# Designing a minibinder against an AhpD family protein

The surface this binder covers is made mostly of helices, with loops from both ends of the target chain alongside. It mixes aliphatic and aromatic side chains with polar and charged ones. The target is an alkylhydroperoxidase AhpD family core domain protein from Bacillales, and the binder is a 65-residue minibinder with three helices.

Target sequence: MSLKPRMASPVALVPDLADPLQALGRALFASAEQSGIPKRTLFLVYLRVSRINGDSVCVELHSHNALQAGETPERVMAVAGWRDSARFTEAERAALALGEAMARIADRPDPVPDEIYREAERHYAGQALATLIAGIATANLYNRLNVATRQVAAAN

Starting binder sequence: SDDDQREWMRQRLKRTRKQARRAAADDDDGDDDDDEKFVRLSVEAMIIKLAFFMNVDADELRALL

A model of the two together, with the target as the first chain:
């Protein structure tokens, strides 16, 4: 069966989107450096969010980026079951829980409950927490663009 | 290494182009101009996504092809 997207990605079909998206990406990377949130943590959380949203293109990209940032294959594979894995620090677990909650906003009335938010707050001060939240939101943004148009992962 | 990352990005863009060409060929509309546009846009979308998540200038990515 031939896999085919519904259309070219909206980010290319709406030409005015490219520059603001690049600017947003640069701002998030700069903020991560300034605030000290590890790129590895962001990529693991983006991976978890992308798996929840079913965006196979971003699952592949974020897995690659995590490995390139120094992650092991074992930790990358364990992200799907992170709650039952001893491979993640308390800070990483807090970030993953926040990413899950923000990927599942429609699942419950209080989608980011105080327990999840306060635990993230214990590990990520001010700007770092804001960067994590904004990064998760943009991962969701990209997931939705890809999923709505059935973008295809992994060309051989 | 930086050379390994650059090569990975180049190969990803080439695979994207090949996949888009395959998808366009499977669409039996018969309009070659629409097919070429679809392929170009598919590659551009991947460039924008790589630039965003890998913190690389989109023009550097375009130069890899």
């Amino acid at each position: 069966m031939s896999l085919k997207p519904r259309m070219a990605s909206p980010v290319a079909l709406v030409p005015d989107l490219a520059d603001p998206l690049q600017a947003l990406g640069r701002a998030l990377f700069a903020s991560a450096e300034q605030s000290g949130i590890p790129k590895r943590t962001l990529f693991l959380v983006y991976l978890r969010v992308s798996r929840i949203n079913g965006d196979s293109v971003c699952v592949e990209l974020h897995s690659h980026n995590a490995l390139q940032a120094g992650e092991t294959p074992e930790r990358v594979m364990a992200v799907a079951g992170w709650r039952d894995s001893a491979r993640f620090t308390e800070a990483e677990r807090a970030a993953l829980a926040l990413g899950e909650a923000m990927a599942r906003i429609a699942d419950r009335p209080d989608p980011v409950p105080d327990e999840i938010y306060r635990e993230a707050e214990r590990h990520y001060a001010g700007q770092a927490l804001a960067t994590l939240i904004a990064g998760i939101a943009t991962a969701n943004l990209y997931n939705r663009l890809n999923v709505a148009t059935r973008q295809v992962a992994a060309a051989n | 290494s930086d050379d390994d990352q650059r090569e990975w990005m180049r190969q990803r863009l080439k695979r994207t182009r090949k996949q888009a060409r395959r998808a366009a060929a499977d669409d039996d509309d018969g309009d070659d101009d629409d097919d070429e546009k679809f392929v170009r846009l598919s590659v551009e979308a991947m460039i924008i996504k790589l630039a965003f998540f890998m913190n690389v200038d989109a023009d550097e990515l375009r130069a890899l092809l």

Every structure and effect described here comes from computational prediction, not measurement. Each mutant is made from the reference, meaning the best design so far, and is compared with it. Edits always refer to binder residues.

## The acidic stretch and the start of helix 3

The first mutant carries D33E, early in helix 2, where the aspartate has no lasting contact with the target. It is predicted to bind about as well as the starting design, which remains the reference. The glutamate finds no partner either, so keeping the charge and adding a methylene probably changes little at the interface.

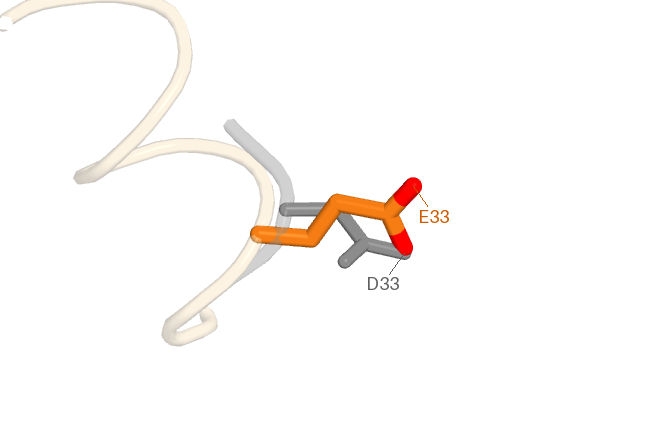
The D33E site, with the old side chain in gray and the new one in orange; target residues, blue in these close-ups, are too distant to appear here. Dashes in these pictures mark polar contacts in a single prediction; a bond that most other predictions lack is treated as absent in the text.

D27Q changes a loop aspartate that lies against target K4 and forms a salt bridge with it. Predicted binding is essentially unchanged, and the edit is not kept. The neutral glutamine only grazes K4, which suggests that the salt bridge contributes little, as is common for charge pairs exposed to water.

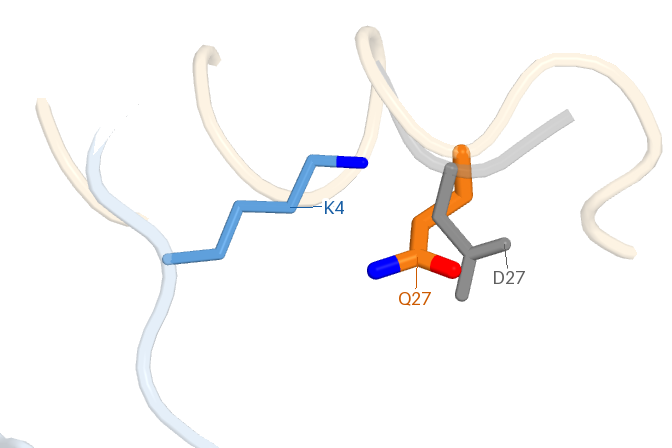
Binder edit D27Q beside target K4.

In helix 3, A58L replaces an alanine whose contact is a backbone hydrogen bond with target Q22. This mutant is predicted to bind better and becomes the reference. The leucine keeps that hydrogen bond and also rests against target A18 and Q22, while binder A51 loses its contact with Q22. The likely gain is that the longer nonpolar side chain covers a part of the target helix that alanine cannot reach.

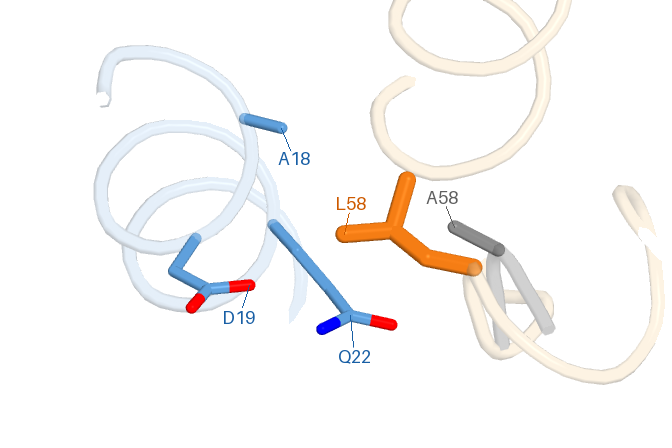
Binder edit A58L with target A18, D19 and Q22.

## The helical face and its charged rim

F52V shrinks a helix 2 phenylalanine that sits among target L21, L24, G25, T138 and Y142. The mutant is predicted to bind much like the reference, so F52 stays. Valine reaches only L21 and Y142. Elsewhere, binder Q19 gains contact with target V152 and A154, including a hydrogen bond to the A154 backbone, which might offset some of the loss.

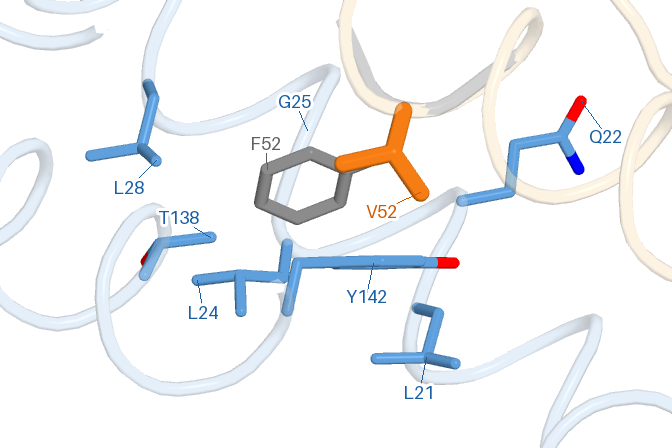
Binder edit F52V among target residues including L21, L24, G25, T138 and Y142.

On helix 1, R12Y replaces an arginine that forms a salt bridge with target E60. The prediction shows no real change in binding, and the reference stands. Tyrosine gives up the charge pair and merely brushes target V57, so this salt bridge also appears dispensable.

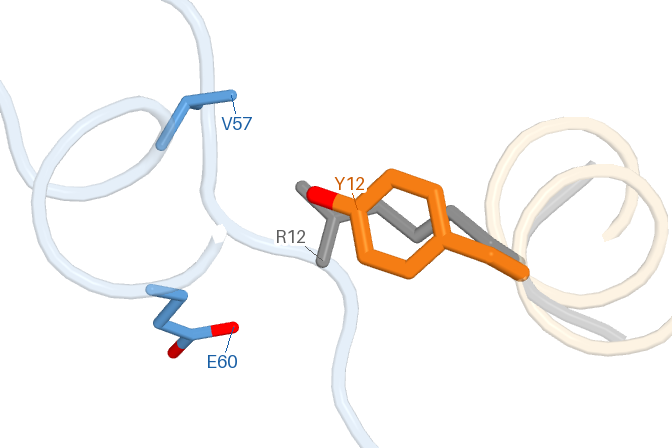
Binder edit R12Y near target V57 and E60.

D57P lies in the loop before helix 3, where the aspartate forms a salt bridge with target R26. This mutant is predicted to bind neither better nor worse, and it is set aside. Proline makes only a faint contact with target Q22. Its ring restricts the backbone, which could suit this loop enough to make up for the missing charge.

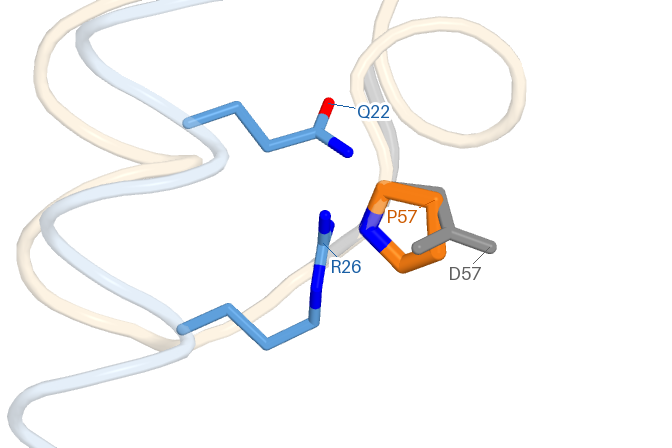
Binder edit D57P with target Q22 and R26.

At the end of helix 2, M54V replaces a methionine that leans on target L61. The mutant is predicted to bind worse, so methionine is retained. Valine only skims target F29 and N65, and binder L50 also loses hold of L61. New contacts from binder Q19 to target V152 and A154 do not rescue the design. A short, beta-branched side chain probably cannot cover L61 as the long, flexible methionine does.

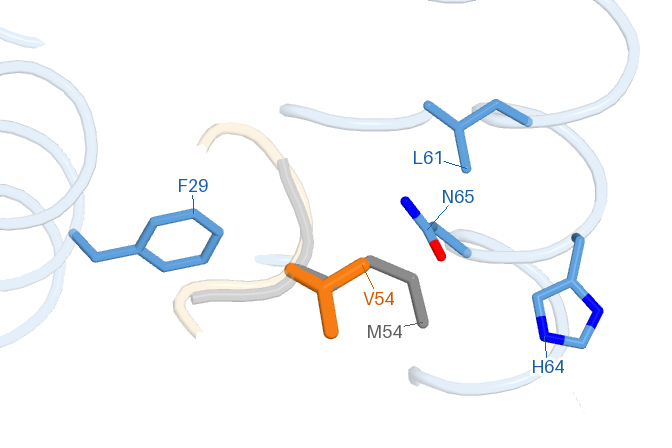
Binder edit M54V with target F29, L61, H64 and N65.

F52I returns to the phenylalanine lodged among target L21, L24, G25, T138 and Y142. Predicted binding is worse, and the edit is dropped. Isoleucine keeps only L21 and Y142. Meanwhile, binder Q19 gains contact with target A154 and a hydrogen bond to the A153 backbone, and binder K49 meets target V57.

Loss of the ring cannot be the whole reason, because valine loses the same contacts without a predicted penalty, and both mutants gain contacts through Q19. The contacts do not explain why the two differ.

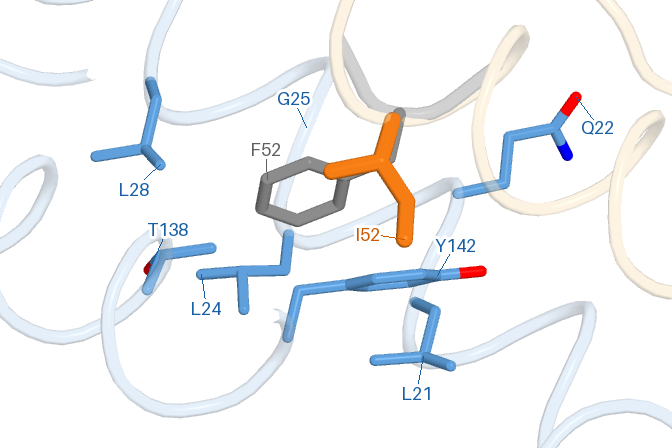
Binder edit F52I surrounded by target residues including L21, L24, G25, T138 and Y142.

## Along helix 2 and the loop beyond it

F38I alters a phenylalanine that lies against P5 and A8 in the target's N-terminal loop. This mutant is predicted to bind worse than the reference, which keeps F38. Isoleucine holds no stable contact with the target. Both side chains are hydrophobic, so the reach and flat face of the ring probably matter here; aromatic rings often stack well against proline.

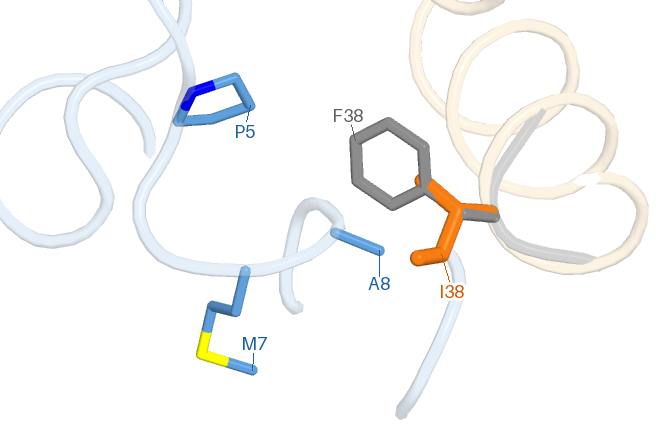
Binder edit F38I beside target P5, M7 and A8.

D57Q puts a neutral amide in place of the loop aspartate paired with target R26. The result is worse predicted binding, and D57 remains. Glutamine trades the salt bridge for a hydrogen bond to target Q22. Since proline also loses the salt bridge yet is tolerated, charge alone does not account for this. One possibility is that proline compensates through loop shape while the flexible glutamine cannot.

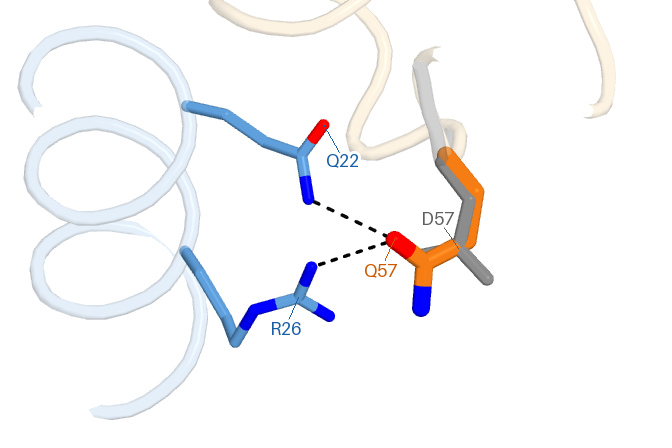
Binder edit D57Q near target Q22 and R26.

K49G removes the side chain of a helix 2 lysine that touches target L61 and Y142. The mutant is predicted to bind about equally well and is not carried forward. Glycine has only marginal contact with those residues, binder L50 loses target L61, and binder Q19 gains target V152. Lysine may be a mixed asset here, with the value of its hydrocarbon stem cancelled by the cost of placing a charge near nonpolar groups.

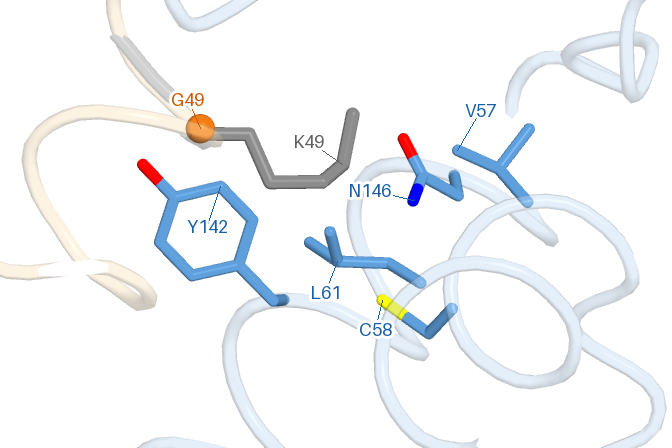
Binder edit K49G with target V57, C58, L61, Y142 and N146.

K49L exchanges the same lysine, against target L61 and Y142, for leucine. Binding is predicted to be better, and this mutant, which also carries A58L, becomes the reference. Leucine keeps both contacts, and binder F53 gains a backbone hydrogen bond with target N65. A reading that fits both edits at this position is that glycine removes the charge along with the packing, whereas leucine removes the charge and preserves the packing. Leucine also suits a helix far better than glycine does.

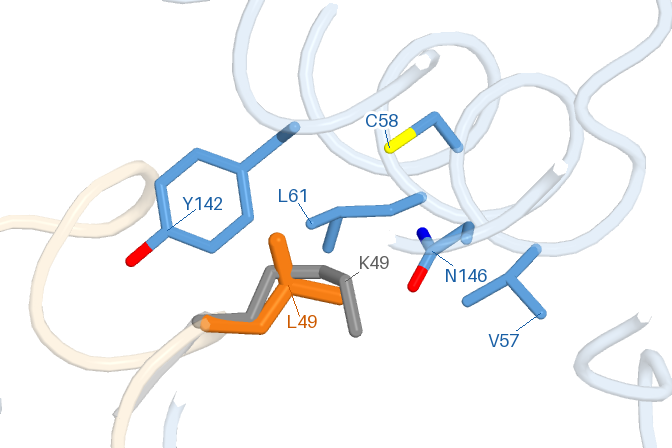
Binder edit K49L facing target V57, C58, L61, Y142 and N146.

Just past helix 2, N55G replaces a loop asparagine that rests on target F29. Predicted binding holds steady, and the reference is unchanged. Glycine keeps only a glancing contact with F29. Either the original contact is worth little, or glycine's ease in turns balances its loss.

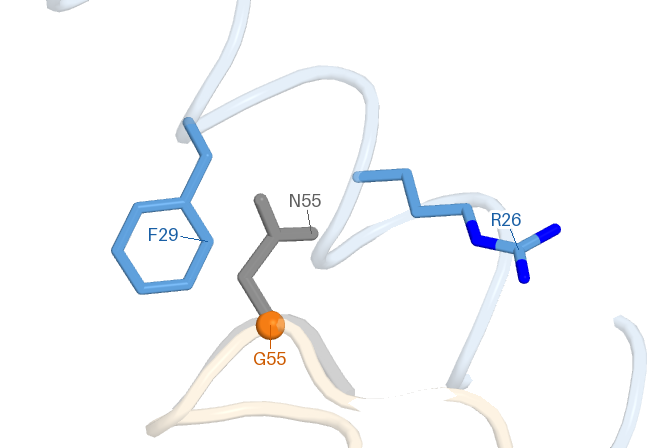
Binder edit N55G beside target R26 and F29.

## Helix 1 and the ends of the target chain

R15W swaps an arginine that touches target N156 for tryptophan. The mutant is predicted to bind on a par with the reference, so R15 stays. The indole spreads across target A154, A155 and N156. Binder R12 also gains contact with target A154, and binder A23 with target K4, while binder L41 loses target A8. The added contacts may count for little because they involve chain ends, which are often mobile.

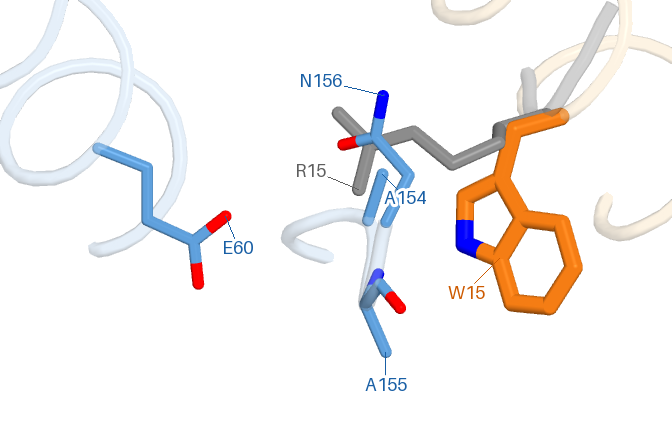
Binder edit R15W with target E60, A154, A155 and N156.

A23V enlarges an alanine that lightly brushes target K4 and P5. No clear difference in predicted binding follows, and the edit is left out. Valine sits more firmly against P5, but that gain may be small or offset by its lower preference for helices.

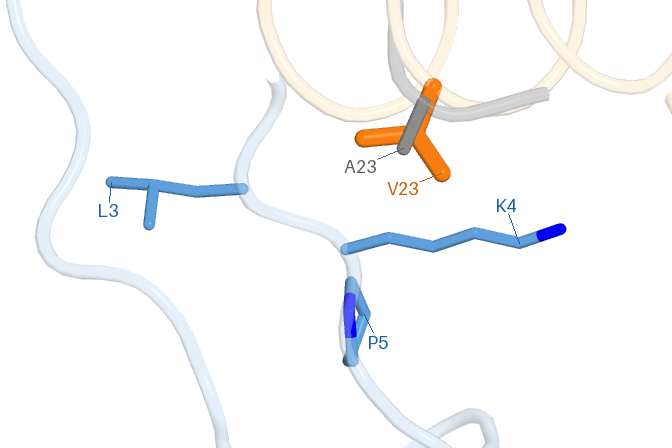
Binder edit A23V near target L3, K4 and P5.

R6I changes an arginine near the start of helix 1 that has no persistent target contact. This mutant is predicted to bind about the same as the reference and does not replace it. Isoleucine makes no lasting contact either, presumably because the position lies outside the interface.

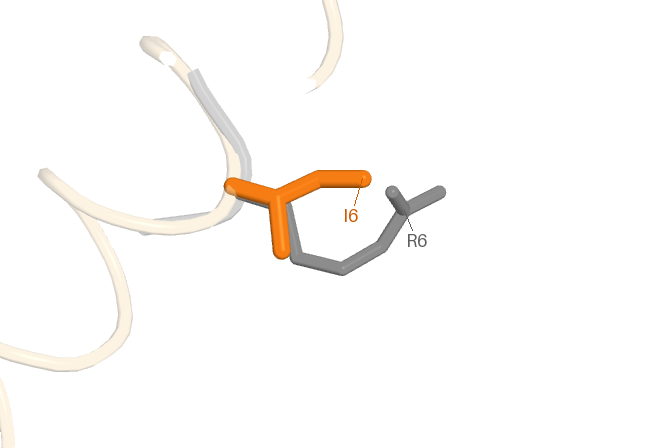
Binder edit R6I, with no target residue near enough to be drawn.

## The interface as a whole

The best design overall carries A58L and K49L, and it is predicted to bind far better than the starting design.

Final binder sequence: SDDDQREWMRQRLKRTRKQARRAAADDDDGDDDDDEKFVRLSVEAMIILLAFFMNVDLDELRALL

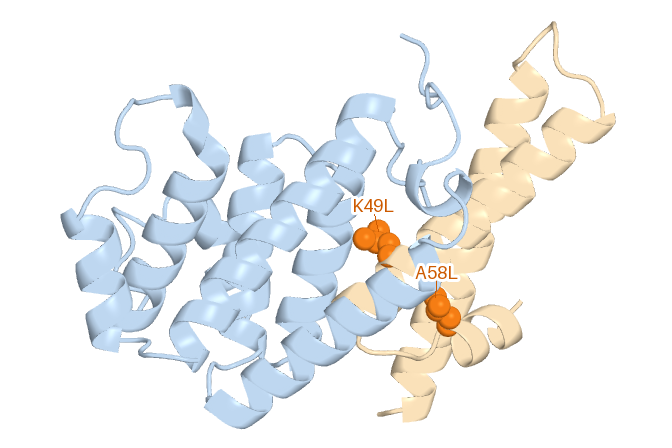
The final complex, with the target in pale blue, the binder in pale orange and the changed side chains, L49 and L58, as orange spheres.

The predictions favor a largely hydrophobic interface carried by binder helix 2 and the start of helix 3. They prefer leucine at position 49, against target L61 and Y142, and leucine at 58, against target A18 and Q22. They also favor keeping the long methionine at 54 over target L61 and the aromatic ring at 38 against target P5, M7 and A8. At 52, phenylalanine reaches more of the target than either replacement, although valine is tolerated. At 57, either proline or an aspartate paired with target R26 is acceptable.

Binder W8, L50 and F53 also gather around target L61, while binder L41, E44 and I48 cover parts of the target between A8 and L21. These positions are never edited, so their importance is inferred from the modelled structure alone.

The predictions argue against isoleucine at 38 or 52, valine at 54 and glutamine at 57. They are largely indifferent to the starting salt bridges with target K4 and E60, and to extra contact with the target's chain ends. What they favor is nonpolar side chains with enough reach, and a suitable shape, to lie closely against the target's helices.